Side-chain replacements in a minibinder against FliS

The target is the bacterial flagellar secretion chaperone FliS.

Target sequence: MSVNPYEQYRKAGISTASSGKLILMLYDGAIRFLKEAKNGLSGKKLDLANNNIIKAQNILTELMLSLNMDVGEIAQNLYSLYDFMNRELIKANAKKDVKPLDTVIRMLGELRGAWEVAVRETGEKIIKKDSKEKTPTLGDIVT

Starting binder sequence: MSEEEEEKERFKRFVEEAREYARLLLEAKDEEERKKLKEEIKKLAEENGIMKDAGIVILQFLYLILKRRRERRR

Here is the predicted structure of the unmutated complex.
Amino acid sequence: MSVNPYEQYRKAGISTASSGKLILMLYDGAIRFLKEAKNGLSGKKLDLANNNIIKAQNILTELMLSLNMDVGEIAQNLYSLYDFMNRELIKANAKKDVKPLDTVIRMLGELRGAWEVAVRETGEKIIKKDSKEKTPTLGDIVT
Amino acid sequence: MSEEEEEKERFKRFVEEAREYARLLLEAKDEEERKKLKEEIKKLAEENGIMKDAGIVILQFLYLILKRRRERRR
Repeated sequence: MSVNPYEQYRKAGISTASSGKLILMLYDGAIRFLKEAKNGLSGKKLDLANNNIIKAQNILTELMLSLNMDVGEIAQNLYSLYDFMNRELIKANAKKDVKPLDTVIRMLGELRGAWEVAVRETGEKIIKKDSKEKTPTLGDIVT
Repeated sequence: MSEEEEEKERFKRFVEEAREYARLLLEAKDEEERKKLKEEIKKLAEENGIMKDAGIVILQFLYLILKRRRERRR
């Protein structure tokens, strides 16, 4: 796929995708931006790396803002992991270091897998319940 | 086959094993038992090439899914 899914989400404005599908698209977008940033660092294209790291950080911020902290410990853990990943991306960009990028890419991939399981286990019923919200939350998946 | 596909299969195996831990977490009698289960899942995650913190999140997802299903069956 040659187009970043997050950019497709933004261009559409209002999306008819399920809440779980939107979360997966955000994860896929962040991962693609960071892989492009890694390519930029390898090719000494520092502007490309910087711009893609910032785009991934914007997605992490959106994920953090979308968390419903009332669902319990899992929301606190996700928030802490998103915050940790943002700090790693700051390090990667400041030092032009691939190692913190790889850490974040790996964590996002594993968390994406967790979300994919949750979406599959709850089916498609989430979108019918919360069609008025723009940004999906953890509560939308587990209800 | 590819290394990516092997990682995906290890991930699937981890999730299937973690389901039992989620059931045990639902039945746990006290916080000490819950902490023991979480420590065991961290070790299992590492054995499958999964970061410990991601393993805990996966367990917590499965736990919440099971808890909600049990509450709805009434």

All structures and binding outcomes described here are computed from models of the complex, not measured.

Design 1. Carrying I50V and F61M, the binder is predicted to bind far more weakly than the reference (the best design so far, here the starting sequence). F61, in binder helix 3, lies against target I74, A114, W115 and A118. Methionine no longer reaches A118, and probably fills this hydrophobic surface less well than a ring. Loop position 50 only grazes target R106 and E110 with either side chain.

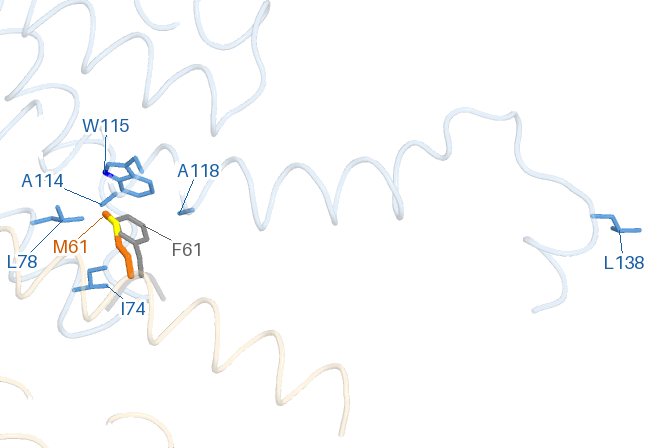
F61M near target I74, A114, W115 and A118, with the old side chain gray, the new one orange and target residues blue. These views use one predicted model apiece and draw its polar contacts as dashes; the description keeps to bonds found in a majority of the models.

Design 2. Relative to the reference, D53L with I58V makes a much poorer predicted binder. In helix 3, D53 rests on target L81 and I58 on target A114. The variant cannot be placed reliably, so its contacts are unknown. Valine may be too short to cover A114 well, but the loss of charge at 53 could also matter.

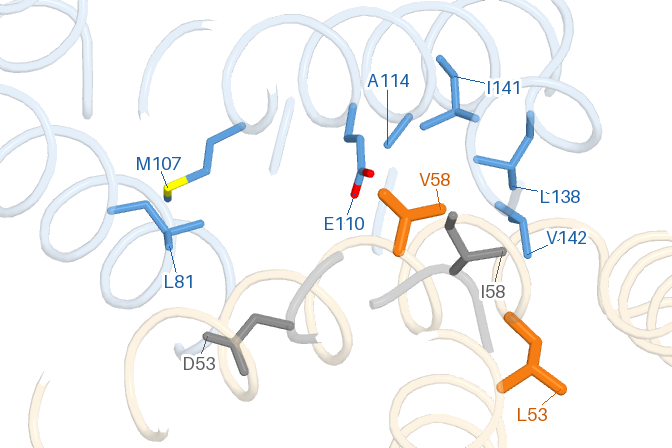
I58V and D53L near target L81 and A114.

Design 3. For A54M with R72K, predicted affinity is far lower. In helix 3, A54 touches only target E110, whereas methionine also reaches L81, M107 and L111. Binder M51, however, loses target R106 and E110, including its backbone hydrogen bond, and meets F84 instead. The long side chain appears to displace the neighboring loop. K72 has no steady contact, so the proximity of binder R72 to the like-charged target K125 is gone, without evident benefit.

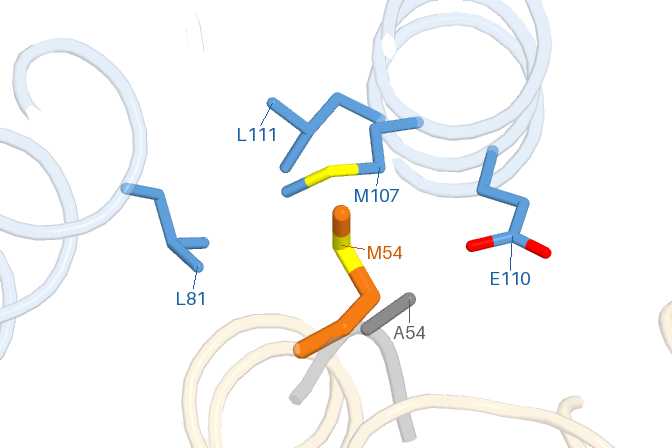
A54M near target L81, M107, E110 and L111.

Design 4. In the model, G49Q with I65M is a large loss for binding. The backbone of loop residue G49 hydrogen-bonds to target R106. Glutamine loses this bond, perhaps because the loop needs glycine's conformational freedom. In helix 3, M65 keeps isoleucine's contacts with target A118 and E121 and adds V117, but binder V15 loses V117 and binder R69 loses its bond to the E121 backbone.

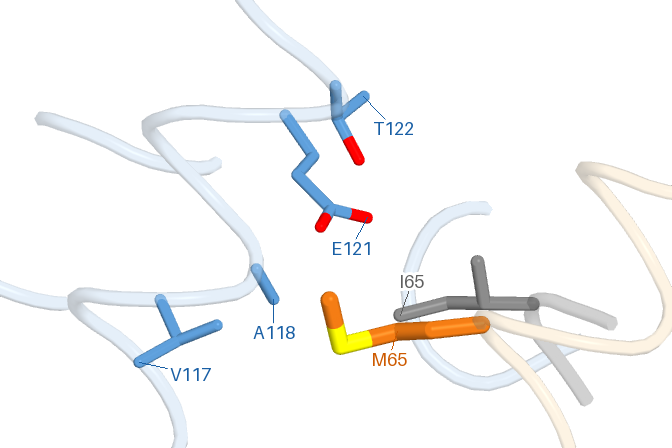
I65M near target V117, A118 and E121.

Design 5. The R19H and M51K variant is expected to be much less able to bind the target, and no dependable binding geometry emerges. In the reference, R19 of helix 1 forms a salt bridge with target E121, which the shorter, mostly neutral histidine is unlikely to sustain. M51 lies on target R106, M107 and E110, where lysine would bring a positive charge close to R106.

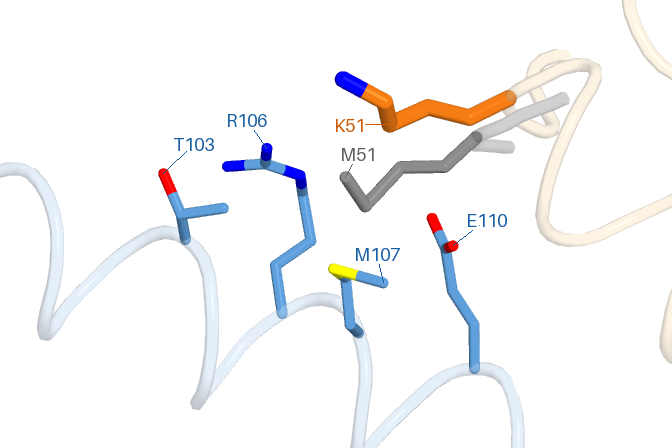
M51K near target R106, M107 and E110.

Design 6. When introduced together, V57L and R72S severely impair predicted binding, leaving the binder's position uncertain. V57, in helix 3, sits against target L78 and L111, and the longer leucine may not fit there. Serine removes the positive charge near target K125, but any benefit is undetectable in this pair.

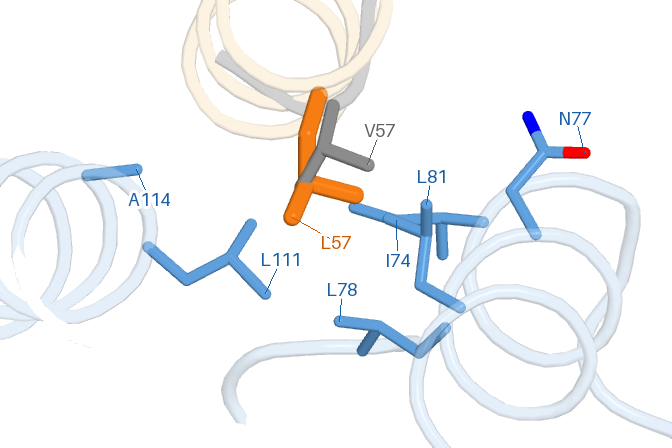
V57L near target L78 and L111.

Design 7. With M51Q and R72K, the modeled interaction is far weaker than that of the reference, again without a reliable arrangement of the chains. Glutamine is close to methionine in length but polar. Together with design 5, this suggests that the patch around target M107 prefers a nonpolar partner, although R72K may contribute.

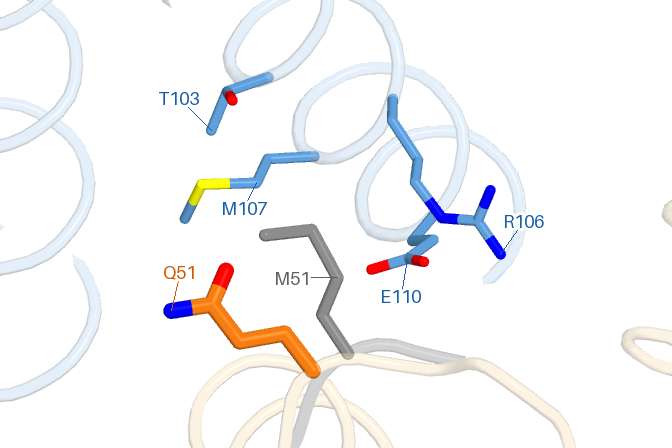
M51Q near target R106, M107 and E110.

Design 8. Compared with the reference, M51F with I58L makes a better predicted binder. F51 retains target R106, M107 and E110, including the backbone hydrogen bond to E110, and extends to T103. L58 keeps target A114 and adds V117. The broader nonpolar coverage plausibly outweighs the contacts lost between binder A54 and target E110 and between binder L64 and target I74. Neither replacement can be credited alone, and both are carried forward in the new reference.

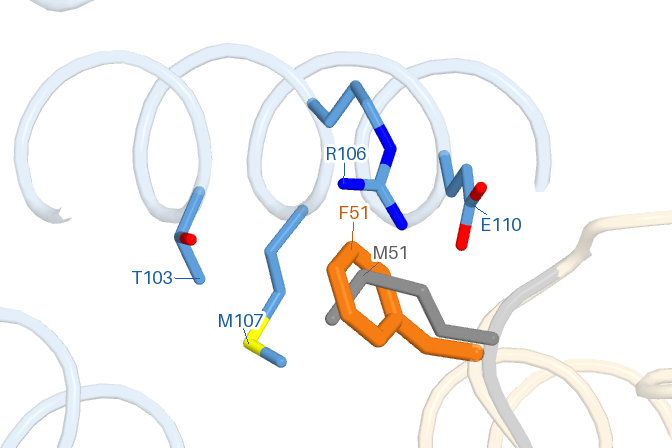
M51F near target T103, R106, M107 and E110.

Design 9. Predicted affinity for the I50L and R68L variant is lower than for the reference. Position 50 rests on target E110 with either side chain. R68, in helix 3, brushes target D140 and I141, whereas leucine makes no lasting contact, and binder L64 loses target V142. A long, positive side chain may help hold the target's C-terminal end.

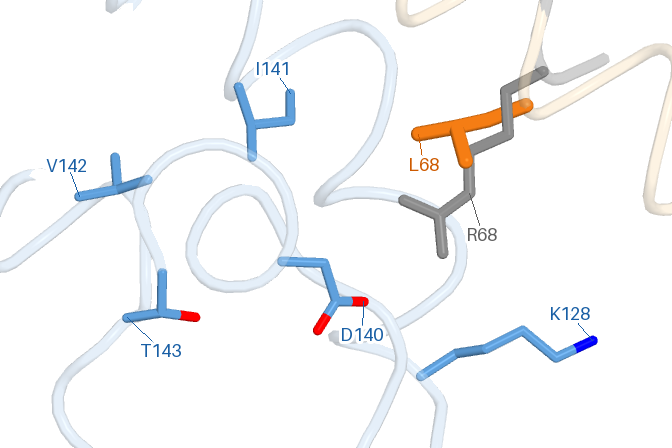
R68L near target D140, I141 and V142.

Design 10. The computed effect of R19H with Q60I is a large loss for binding, with no trustworthy placement of the binder. Q60, in helix 3, lies on target I74 and hydrogen-bonds to N77. The isoleucine side chain cannot make that bond, and H19 probably forfeits the salt bridge to target E121, so there are two possible causes.

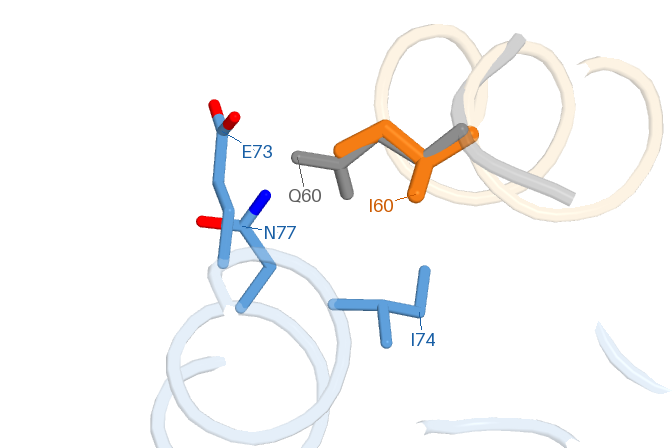
Q60I near target I74 and N77.

Design 11. K38N and F51I are predicted to leave the binder much less able to bind. K38, in helix 2, forms a salt bridge with target E73, while the short, neutral asparagine has no steady partner. I51 keeps the backbone bond to target E110 but does not reach T103, and binder L58 loses target V117. Both charge pairing and nonpolar coverage are thus reduced.

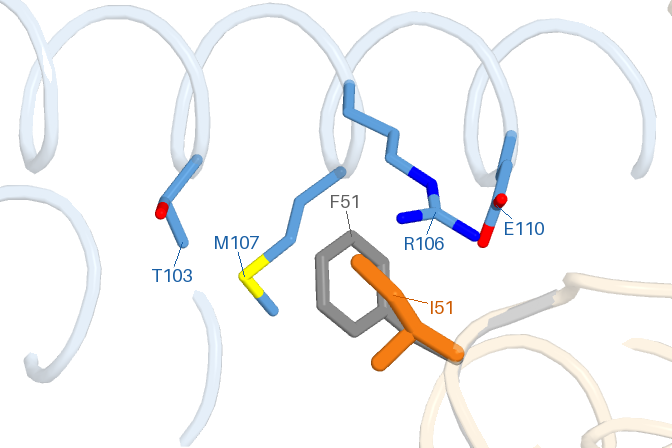
F51I near target T103, R106, M107 and E110.

Design 12. Introducing F11I and R19M greatly impairs modeled binding. F11, in helix 1, covers target E110, G113 and A114, where the absence of a side chain on G113 plausibly leaves room for a flat ring. Isoleucine misses A114, methionine gives up the salt bridge to target E121, and binder L58 again loses target V117.

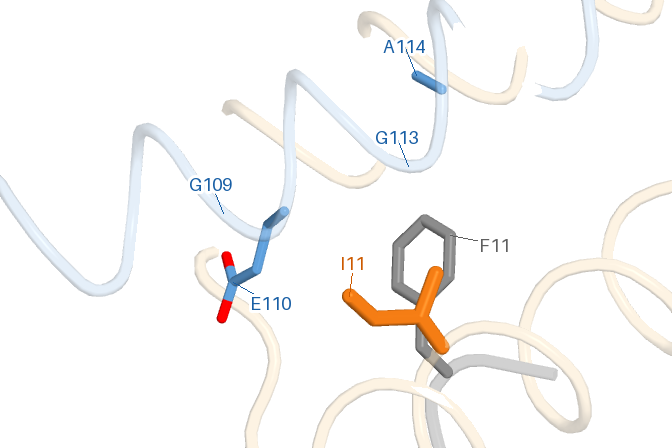
F11I near target E110, G113 and A114.

Design 13. Carrying F11Y and I65R, the binder forms a far weaker predicted interaction. Y11 gains hydrogen bonds to the backbone of target E110 and A114 but no longer packs against A114. R65 bonds to the backbone of target E121 while losing isoleucine's contacts with A118 and T122. Binder R69 loses its salt bridge to E121, and binder L64 loses target V142. The new hydrogen bonds apparently do not repay these losses.

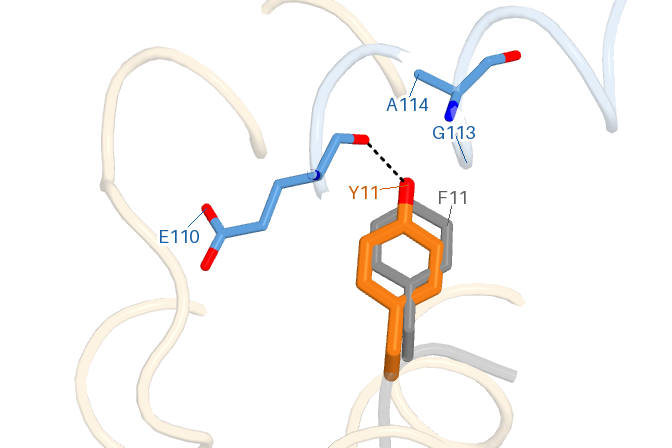
F11Y near target E110, G113 and A114.

Design 14. Relative to the reference, A54V with L64I makes a better binder in the prediction. A54 only grazes target E110 and L111, while valine sits against both, seemingly filling the space without the loop displacement seen with methionine in design 3. Farther along helix 3, I64 keeps leucine's contact with target V142 and adds I74. Their separate contributions are unknown, and both replacements enter the new reference.

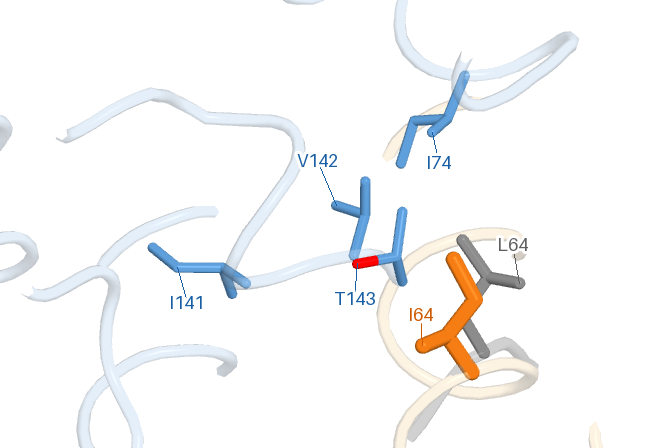
L64I near target I74 and V142.

Design 15. For Q60L with I64M, predicted affinity is similar, and the reference is retained. L60 loses the hydrogen bond to target N77 but lies against E73 as well as I74. M64 gives up target I74 and V142 and merely brushes T143, and binder I65 loses target A118. The contacts do not explain why these losses are tolerated, but the N77 bond appears dispensable.

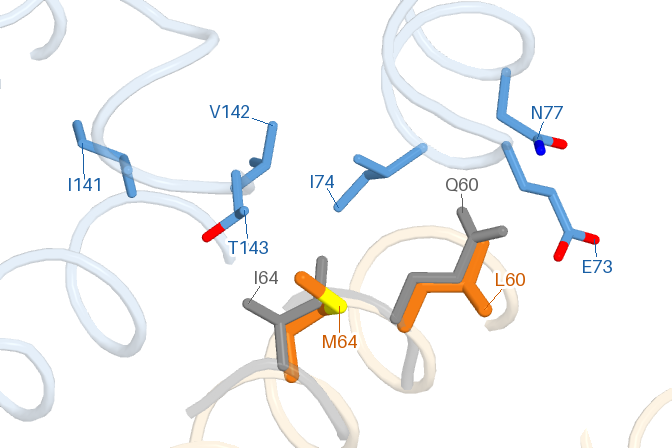
Q60L and I64M near target E73, I74, N77 and V142.

Design 16. By the calculation, D53L with I56L is a large loss for binding. L53 keeps target L81 and adds N77, which position 56 of helix 3 only grazes with either side chain. Binder I64 shifts from target I74 to I141, which binder F61 also gains. These modest changes do not account for the size of the loss, although D53L is shared with design 2.

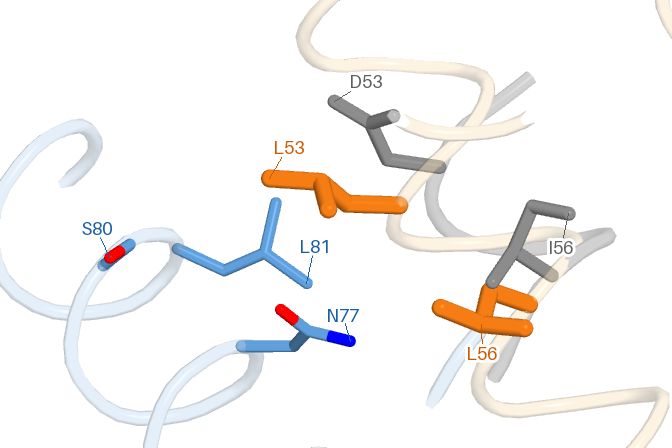
D53L and I56L near target N77 and L81.

Design 17. The F51L and V54A variant is expected to bind much less well. L51 keeps the backbone bond to target E110 but, like isoleucine and the original methionine, lacks the ring's contact with T103. A54 loses target L111, and binder F11 loses target E110. Both replacements shrink side chains on the same patch, probably leaving it underfilled.

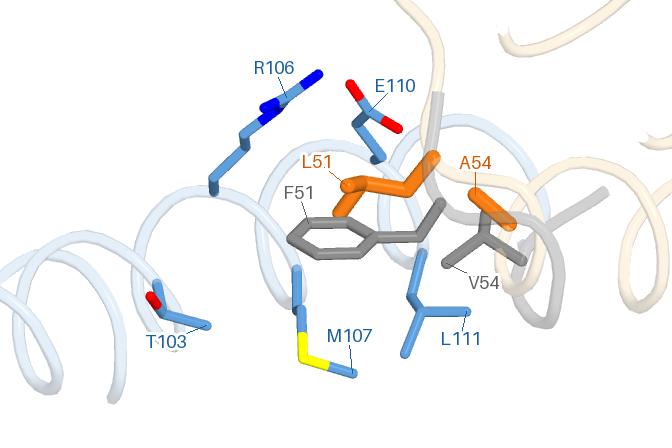
F51L and V54A near target T103, M107, E110 and L111.

Design 18. When introduced into the reference, K38E and I50G strongly impair predicted binding, and the complex cannot be modeled with confidence. Glutamate would face target E73 with a like charge where lysine forms a salt bridge. Glycine removes the side chain that rests on target E110 and may also loosen the loop.

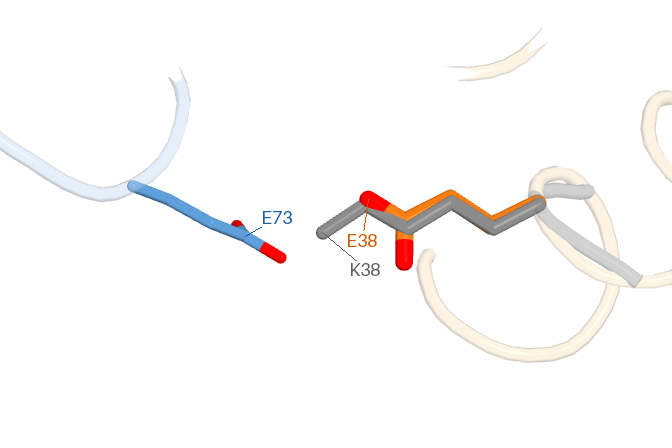
K38E near target E73, with the variant laid onto the pose of the reference.

Design 19. With R23K and L66A, the predicted interaction roughly matches that of the reference, which is retained. Neither position 23 in helix 1 nor position 66 in helix 3 makes steady contact with the target, before or after replacement, which probably explains the tolerance. The only added contact is between binder F61 and target I141.

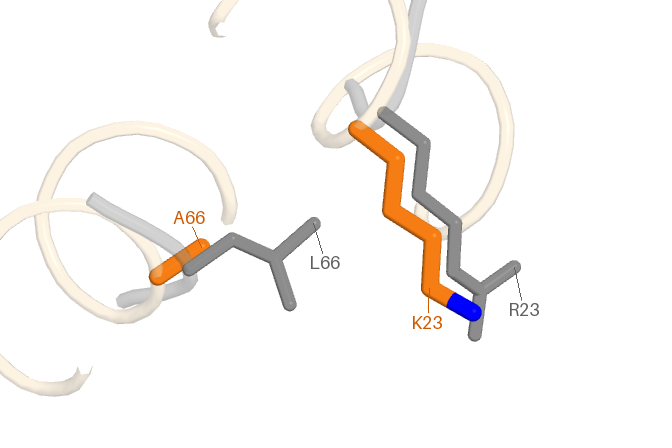
R23K and L66A, with no target residue close enough to be drawn.

The best design overall is design 14, which carries M51F, A54V, I58L and L64I. It is predicted to bind better than the starting sequence, and its interface is modeled with confidence.

Final binder sequence: MSEEEEEKERFKRFVEEAREYARLLLEAKDEEERKKLKEEIKKLAEENGIFKDVGIVLLQFLYIILKRRRERRR

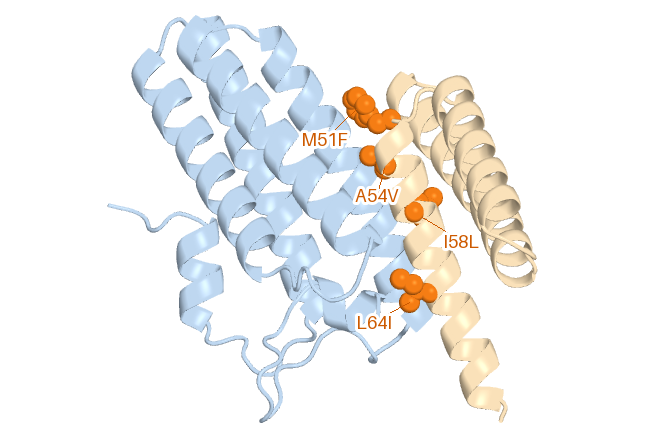
The final complex, with the target pale blue, the binder pale orange and side chains that differ from the start as orange spheres.

The predictions favor a closely fitted nonpolar face on binder helix 3 and the preceding loop, although paired replacements make each positional preference an inference. They favor an aromatic ring at 51 over target T103, R106 and M107, valines at 54 and 57 against target L111, and leucine at 58 on target A114. F61, I64 and I65 cover the target surface formed by I74, W115, A118 and V142, while F11 of helix 1 lies over target G113.

Around this core, the models favor positive side chains facing the target's acidic residues: binder K38 at E73, R19 and R69 at E121, and R68 at the C-terminal end, where it hydrogen-bonds to the backbone of D140, I141 and T143. They also favor keeping binder G49 and D53, along with the loop's backbone bonds to target R106 and E110. They disfavor polar or smaller residues at 51, long side chains at 54 and 57, arginine at 65, and removal or reversal of the charges at 19 and 38. Binder positions 23 and 66, and to some extent 60 and 64, appear to tolerate change.